Researcher: A tyrosine on a helix of our target, a DNA repair protein, offers both an aromatic ring and hydrogen-bonding groups. We start with a nanobody against that site.

The target: MKYSILKFKRNEKHTMRDLEKLRGFLADKYKENVLFHNHLSDGYNYSYPKLQYKLITNMLSVMGIGEDVTEINKKLFEEIDYLNIDGNLIFDIQKEIEIFDDEIEFMGDKMYEYRFVTPYLPLNDKNFSKYLRREYTLEQAITNNILEVLKGLGIWLEKENKIYVSADLQITSRDLKNVNMIAFIGNFYTNIKFPDYFSLGKRKNLGYGTFVKVEK

The starting nanobody: EVQLLESGGGLVQPGGSLRLSCAASGFTFSIYIMSWVRQAPGKGPEWVSGIFGSGGPAYYADSVKGRFTISRDNSKNTLYLQMNSLRAEDTAVYYCAKLDWNGNTPTEDYRGQGTLVTVSS

Here is the predicted structure of the unmutated complex.
Amino acid sequence: MKYSILKFKRNEKHTMRDLEKLRGFLADKYKENVLFHNHLSDGYNYSYPKLQYKLITNMLSVMGIGEDVTEINKKLFEEIDYLNIDGNLIFDIQKEIEIFDDEIEFMGDKMYEYRFVTPYLPLNDKNFSKYLRREYTLEQAITNNILEVLKGLGIWLEKENKIYVSADLQITSRDLKNVNMIAFIGNFYTNIKFPDYFSLGKRKNLGYGTFVKVEK
Amino acid sequence: EVQLLESGGGLVQPGGSLRLSCAASGFTFSIYIMSWVRQAPGKGPEWVSGIFGSGGPAYYADSVKGRFTISRDNSKNTLYLQMNSLRAEDTAVYYCAKLDWNGNTPTEDYRGQGTLVTVSS
């Protein structure tokens, strides 16, 4: 599976709030680009967003999943010479693009450790109250979020291929600023091999729930 | 020290209404999810409703959905529960609770004496 990461390197740190502004800026600048606009609404619950905005080592970034979205990222790399973040024009950027060809794989009995590097939003309106009543666990939420990712990417597991999940999370926000959601940080373990900087849970297109593999 | 003081309970006929209040102090009220928990005679605690620190969204147990409305006034550090269309099975002591966590497991932290709601003909 082909994917790409375009980074906008600069001396100043950015926050998760700036990702929504980056999305707005690019959406306006490329408002006449049909391919770009086809991916603006990819964030629905049953699909994996192919165009995502990430915060990677405090750098504003765009992740593109698939050949066509990677062509969008190459176009951004060639054409963007400034950013407009909430009315602030930013010209001191260095662009860096990387293109990958990696797979998401079922690994049987082998467990991998992952760490969330941005807040994870596991719960939706359907399962929030069940979680509070202890009728729904974070392991179940992670399992379902993994299944959503696999389905959204067209990856099918065989009936006998059971996903295992263990969670070592703690709450990081009881009411995530203006999103009205509980957020978690920490580690999870699963027998699914993921590339770095993929996301689980809600608001994946805005960089929430981004995780990396913990190297042994 | 966390303090939670419930009020507004009483005796009401089936189909009636009550409004419960909870005065909170000793913590930053506006950043915590608050909930109502009830305990009927001879039963364990039952979660009723919860509300985020900003005053929305709100969540409800299926048994009260559409009949009860949770709200909060952060300027007064006060939590409310409007209970309409009351039924006999709503008879319980109602507690205001601050939601907290033990690891990734939510816990209800309630400290008040509660307020008794009796729904009877």
């Amino acid at each position: 599976m082909k994917y790409s990461i375009l980074k906008f390197k600069r001396n100043e740190k950015h926050t998760m709030r700036d990702l929504e502004k980056l999305r707005g800026f690019l959406a306006d600048k490329y408002k006449e680009n049909v391919l770009f606009h086809n991916h603006l609404s990819d964030g629905y619950n049953y699909s994996y967003p192919k165009l995502q905005y990430k915060l990677i080592t405090n750098m504003l970034s765009v992740m593109g999943i698939g050949e066509d979205v990677t062509e969008i990222n190459k176009k951004l790399f060639e054409e963007i010479d400034y950013l407009n973040i909430d009315g602030n024009l930013i010209f001191d950027i260095q662009k860096e693009i990387e293109i990958f060809d990696d797979e998401i794989e079922f690994m049987g009995d082998k467990m991998y450790e992952y760490r969330f590097v941005t807040p994870y939003l596991p719960l939706n309106d359907k399962n929030f109250s069940k979680y509070l009543r202890r009728e729904y666990t974070l392991e179940q939420a992670i399992t379902n979020n993994i299944l959503e990712v696999l389905k959204g990417l067209g990856i099918w597991l065989e009936k006998e291929n059971k996903i295992y999940v263990s969670a070592d999370l703690q709450i990081t926000s009881r009411d995530l600023k203006n999103v009205n959601m509980i957020a978690f940080i920490g580690n999870f373990y699963t027998n699914i091999k993921f590339p770095d900087y993929f996301s689980l849970g809600k608001r994946k297109n805005l960089g929430y729930g981004t995780f990396v593999k913990v190297e042994k | 020290e966390v303090q939670l003081l419930e009020s507004g309970g009483g005796l009401v006929q089936p189909g009636g209404s009550l409004r419960l209040s909870c005065a909170a102090s000793g913590f930053t009220f506006s950043i915590y999810i608050m909930s109502w928990v009830r305990q009927a005679p001879g039963k364990g605690p039952e979660w009723v409703s919860g509300i985020f620190g900003s005053g929305g969204p709100a969540y409800y147990a299926d048994s009260v959905k559409g009949r009860f409305t949770i709200s909060r006034d952060n300027s007064k550090n006060t939590l409310y529960l409007q209970m309409n269309s009351l039924r006999a099975e709503d008879t319980a002591v109602y507690y205001c609770a601050k939601l907290d966590w033990n690891g990734n497991t939510p816990t209800e932290d309630y400290r008040g004496q509660g307020t008794l709601v009796t729904v009877s003909s």

Modeller: That is Y131, which the binder's CDR3 meets. All structures and outcomes here are computed predictions, judged at the interface, rather than measurements. Numbering is sequential along each chain, not by an antibody scheme; the binder ends at 121, and every target residue we discuss is numbered higher.

Researcher: What does P57G do in CDR2?

Modeller: It ranks better and is kept. Proline rests against target N180, whereas glycine only grazes it. The contacts don't explain the gain, though a freer backbone may help.

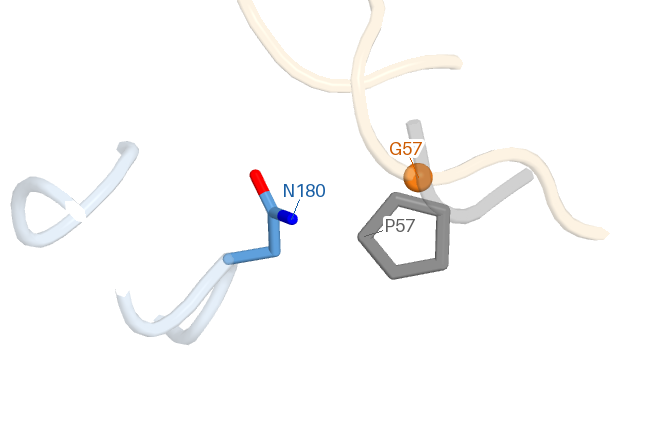
P57G beside target N180, with the old side chain gray, the new one orange and target residues blue. Throughout, dashed lines are the polar contacts of just the one model drawn; the discussion ignores those that don't recur across predictions.

Researcher: And F52S, in the same loop?

Modeller: This variant is predicted to bind more weakly, so F52 stays. The ring lies against target F128 and loop residues including M181 and I182. With serine, no reliable pose emerges, perhaps because that nonpolar contact goes unreplaced.

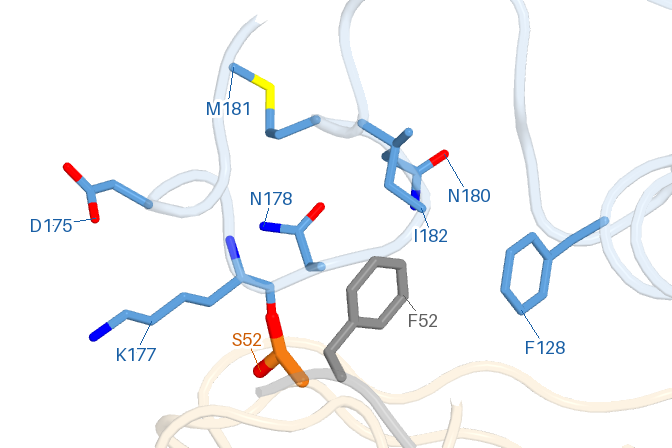
F52S near target F128, N180, M181 and I182.

Researcher: What about T105Q with P106L in CDR3?

Modeller: The pair is predicted to be helpful, and both carry forward. Q105 keeps threonine's contact with target R134 and adds packing and a hydrogen bond to the backbone at Y131. L106 retains L132 and reaches F128, giving up proline's contacts with Y131 and R134. The pose also shifts, bringing binder I31 and I33 against the target, so neither edit alone gets the credit.

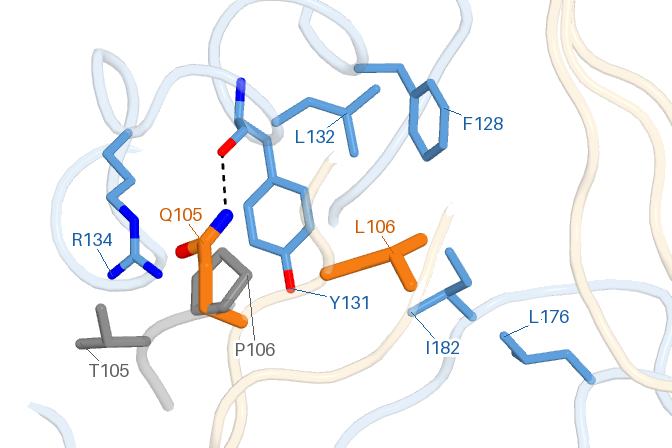
T105Q and P106L among target F128, Y131, L132 and R134.

Researcher: How do I31L and G56Y fare together?

Modeller: They rank about the same as the best design so far and are not kept. In CDR1, leucine only skims target K177, where isoleucine was packed. In CDR2, tyrosine hardly reaches N180, just like glycine.

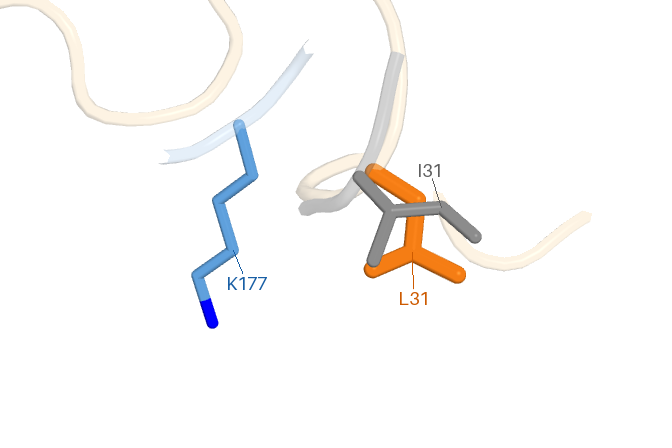
I31L beside target K177.

Researcher: And W101F with L106D?

Modeller: That variant ranks far worse and is dropped. In CDR3, W101 lies against target I171, R174 and L176 and hydrogen-bonds to the R174 backbone, while L106 covers F128 and L132. The variant has no dependable pose. Phenylalanine cannot donate that bond, and aspartate brings charge to a greasy patch; either could be responsible.

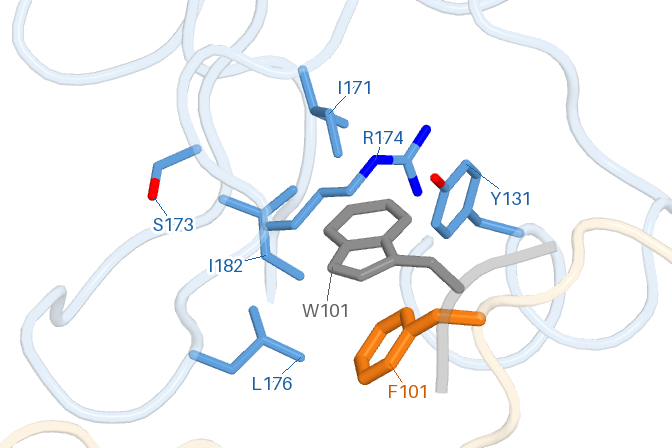
W101F laid onto the earlier pose, near target I171, R174 and L176.

Researcher: What happens with I33V in CDR1?

Modeller: It is predicted to bind far more weakly, so I33 stays. Isoleucine touches target L176, but the shorter valine finds no lasting partner, and the pose shifts. In this arrangement, the extra reach seems to matter.

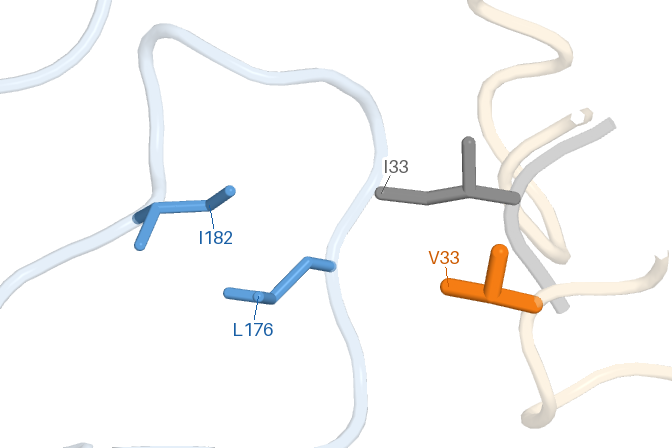
I33V near target L176 and I182.

Researcher: What about F52S together with S54G?

Modeller: This variant is predicted to bind more tightly and becomes the best design so far. Position 52 trades broad ring packing for a hydrogen bond to the target's N180 backbone, still touching M181. Position 54 loses its bonds to K177, while binder G56 and G57 pair backbone to backbone with N180. Smaller residues plausibly let CDR2 settle closer. F52S alone ranked worse earlier, so its effect may depend on S54G or the intervening CDR3 edits.

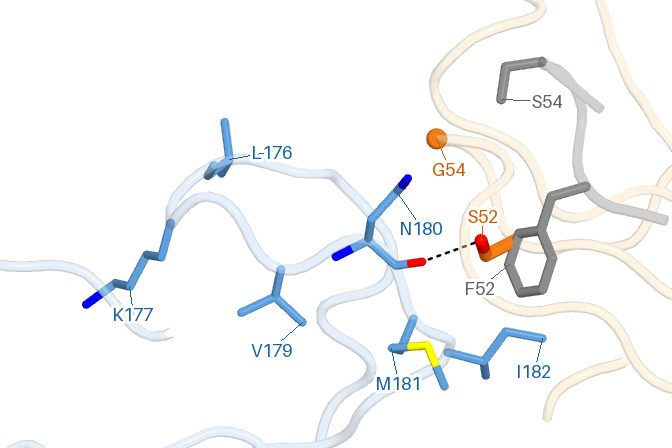
F52S and S54G beside target K177, N180 and M181.

Researcher: And G53M with W101Y?

Modeller: Together they are predicted to be harmful and are discarded. In CDR2, methionine reaches target S173, where glycine had no stable contact. W101 by now packs against Q170, I171 and F184 and hydrogen-bonds to Q170; tyrosine keeps only I171. Binder G103 also loses its backbone bond to Q170.

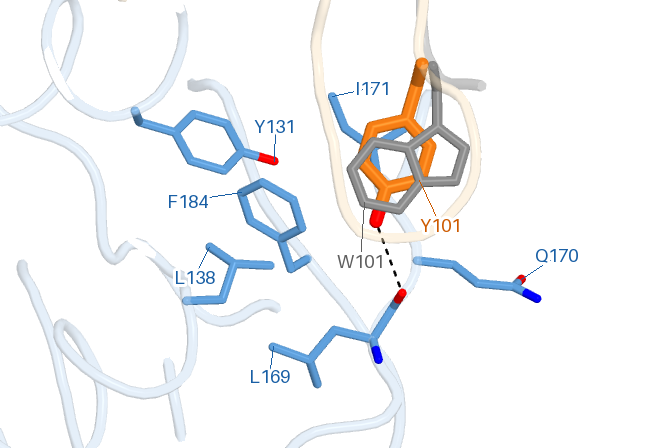
W101Y near target Q170, I171 and F184.

Researcher: What does W101Y do alone?

Modeller: It ranks far worse, so tryptophan stays. Tyrosine touches target I171 and R174, but the F184 contact and the Q170 bonds from W101 and G103 disappear. The larger indole probably fills this site while positioning the loop.

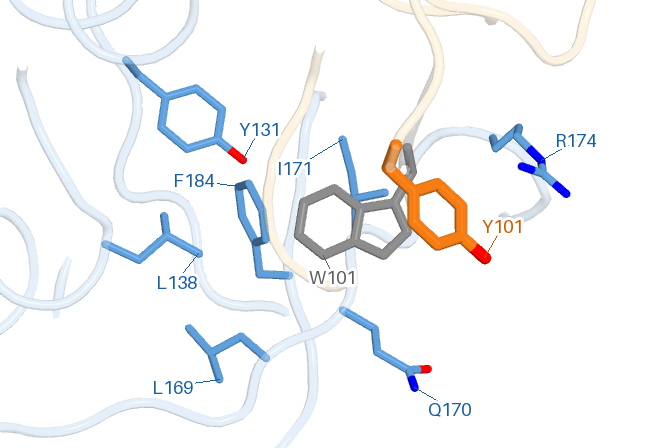
W101Y among target Q170, I171, R174 and F184.

Researcher: How does I33V fare on the current design?

Modeller: Here it is predicted to be harmless, ranking about level, but is not adopted. Position 33 now sits against target I182 instead of L176, and either side chain reaches it, which may explain the new tolerance.

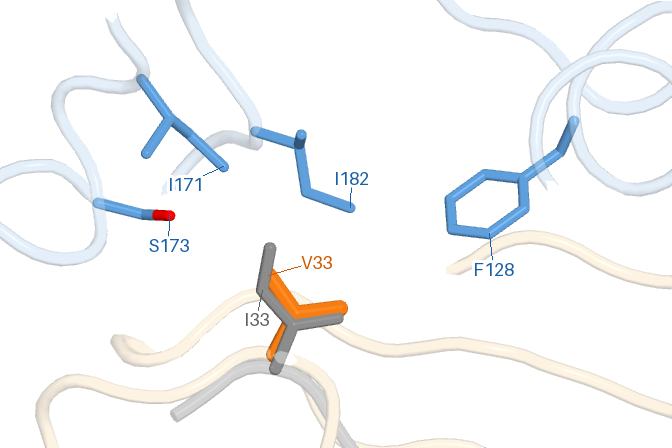
I33V near target I171 and I182.

Researcher: And I33V combined with W101Y?

Modeller: Weaker binding is predicted, and neither is kept. Valine holds on to target I182, but tyrosine again loses Q170 and F184. The single-edit variants point to W101Y as the cause.

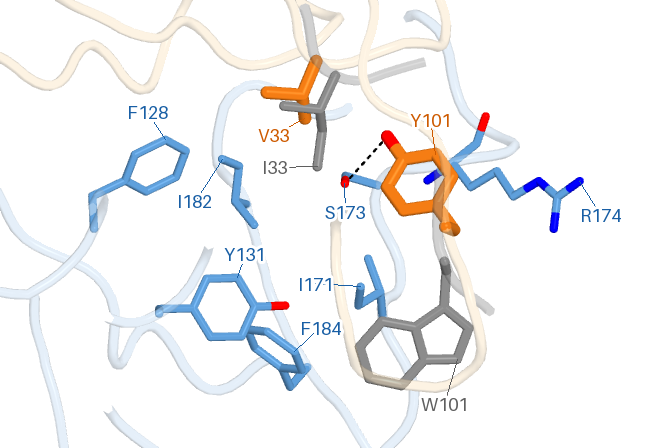
I33V and W101Y near target I171, I182 and F184.

Researcher: What about I33V with G53M?

Modeller: This pair ranks far worse and is set aside. No trustworthy pose emerges, so new contacts cannot be read. Since valine alone is tolerated against target I182, suspicion falls on methionine.

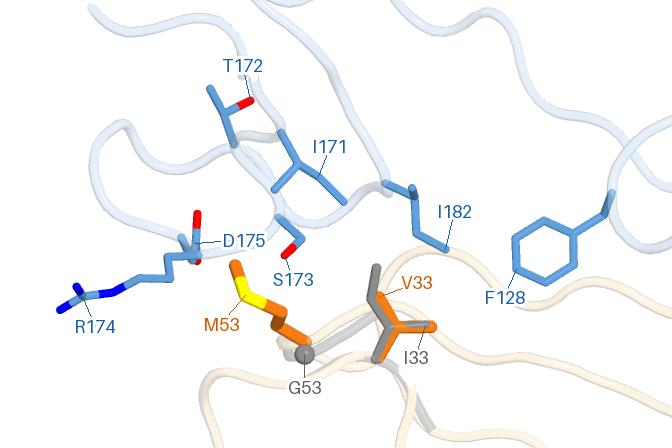
I33V and G53M laid onto the earlier pose, near target S173, R174 and I182.

Researcher: And I31S with W101Y?

Modeller: The variant is predicted to bind far more weakly and is dropped. Serine settles against target R174, which isoleucine only brushed, but that does not offset tyrosine's loss of Q170 and F184.

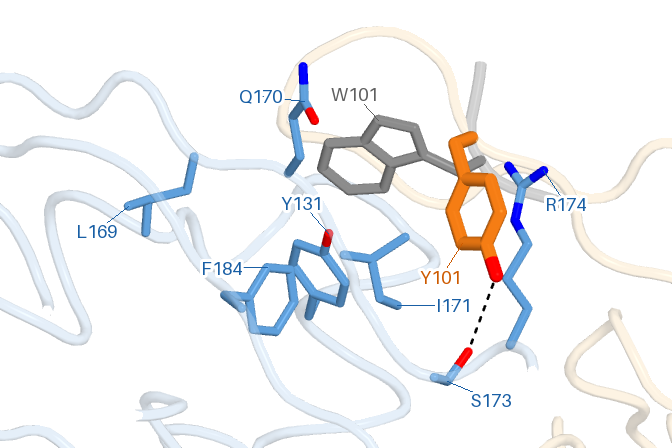
W101Y beside target Q170, I171, R174 and F184.

Researcher: How about A58T with W101Y?

Modeller: It ranks worse, leaving the best design so far unchanged. In CDR2, threonine, like alanine, only grazes target D125. Tyrosine touches I171 and S173 but not Q170 or F184. Binder D62 gains a salt bridge to target K126, apparently too little to compensate.

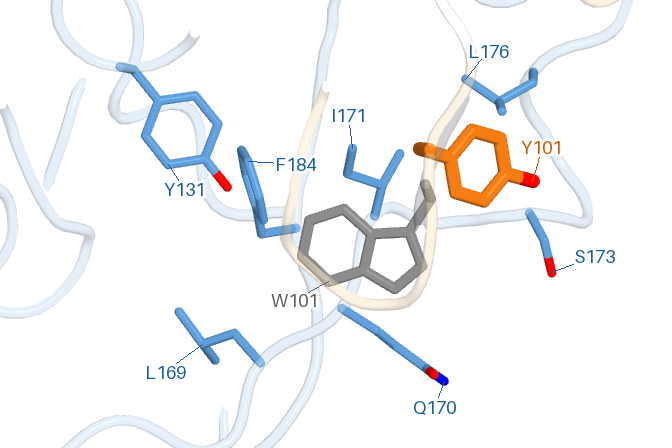
W101Y near target Q170, I171, S173 and F184.

Researcher: And G53M by itself?

Modeller: It is predicted to be very harmful, so glycine stays. G53 has no persistent target contact, yet methionine leaves no reliable pose. The loop may need glycine's small size or flexibility, though the contacts don't explain why methionine finds a pose alongside W101Y.

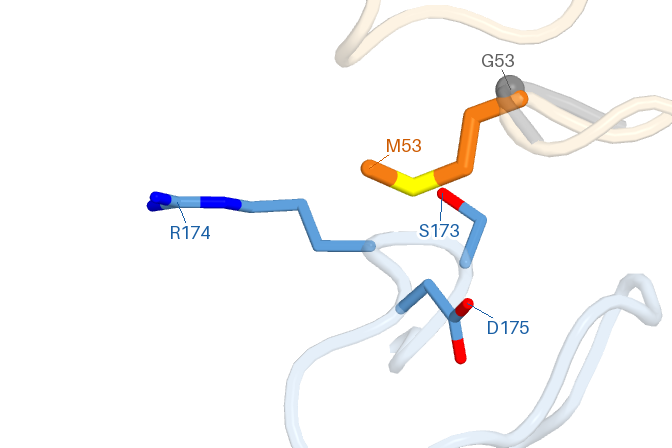
G53M laid onto the earlier pose, near target S173, R174 and D175.

Researcher: Which design is best overall?

Modeller: The one carrying F52S, S54G, P57G, T105Q and P106L. It ranks far better than the start, with a confidently predicted interface.

Its sequence: EVQLLESGGGLVQPGGSLRLSCAASGFTFSIYIMSWVRQAPGKGPEWVSGISGGGGGAYYADSVKGRFTISRDNSKNTLYLQMNSLRAEDTAVYYCAKLDWNGNQLTEDYRGQGTLVTVSS

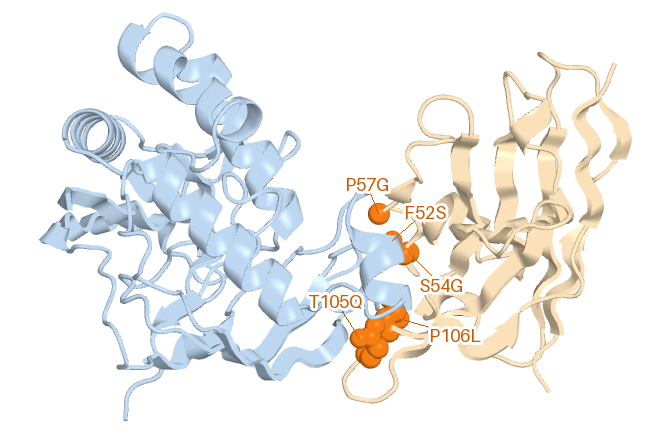
The final complex, with the target pale blue, the binder pale orange and side chains that differ from the start as orange spheres.

Researcher: What does this target want from a binder?

Modeller: In CDR3, the predictions favor tryptophan at 101 against target Q170, I171 and F184, and a hydrogen-bonding glutamine at 105 paired with a nonpolar leucine at 106 around Y131. In CDR2, they favor small residues in combination: serine at 52 with glycines at 54, 56 and 57, letting the loop bond to the N180 backbone.

Around these, binder W47, Y59 and L99 cover target F128, binder K65 forms a salt bridge with D125, and isoleucine or valine at 33 meets I182. The predictions disfavor tyrosine at 101, methionine at 53, and W101F paired with L106D. They also favor rechecking an edit once its surroundings change, as positions 33 and 52 show.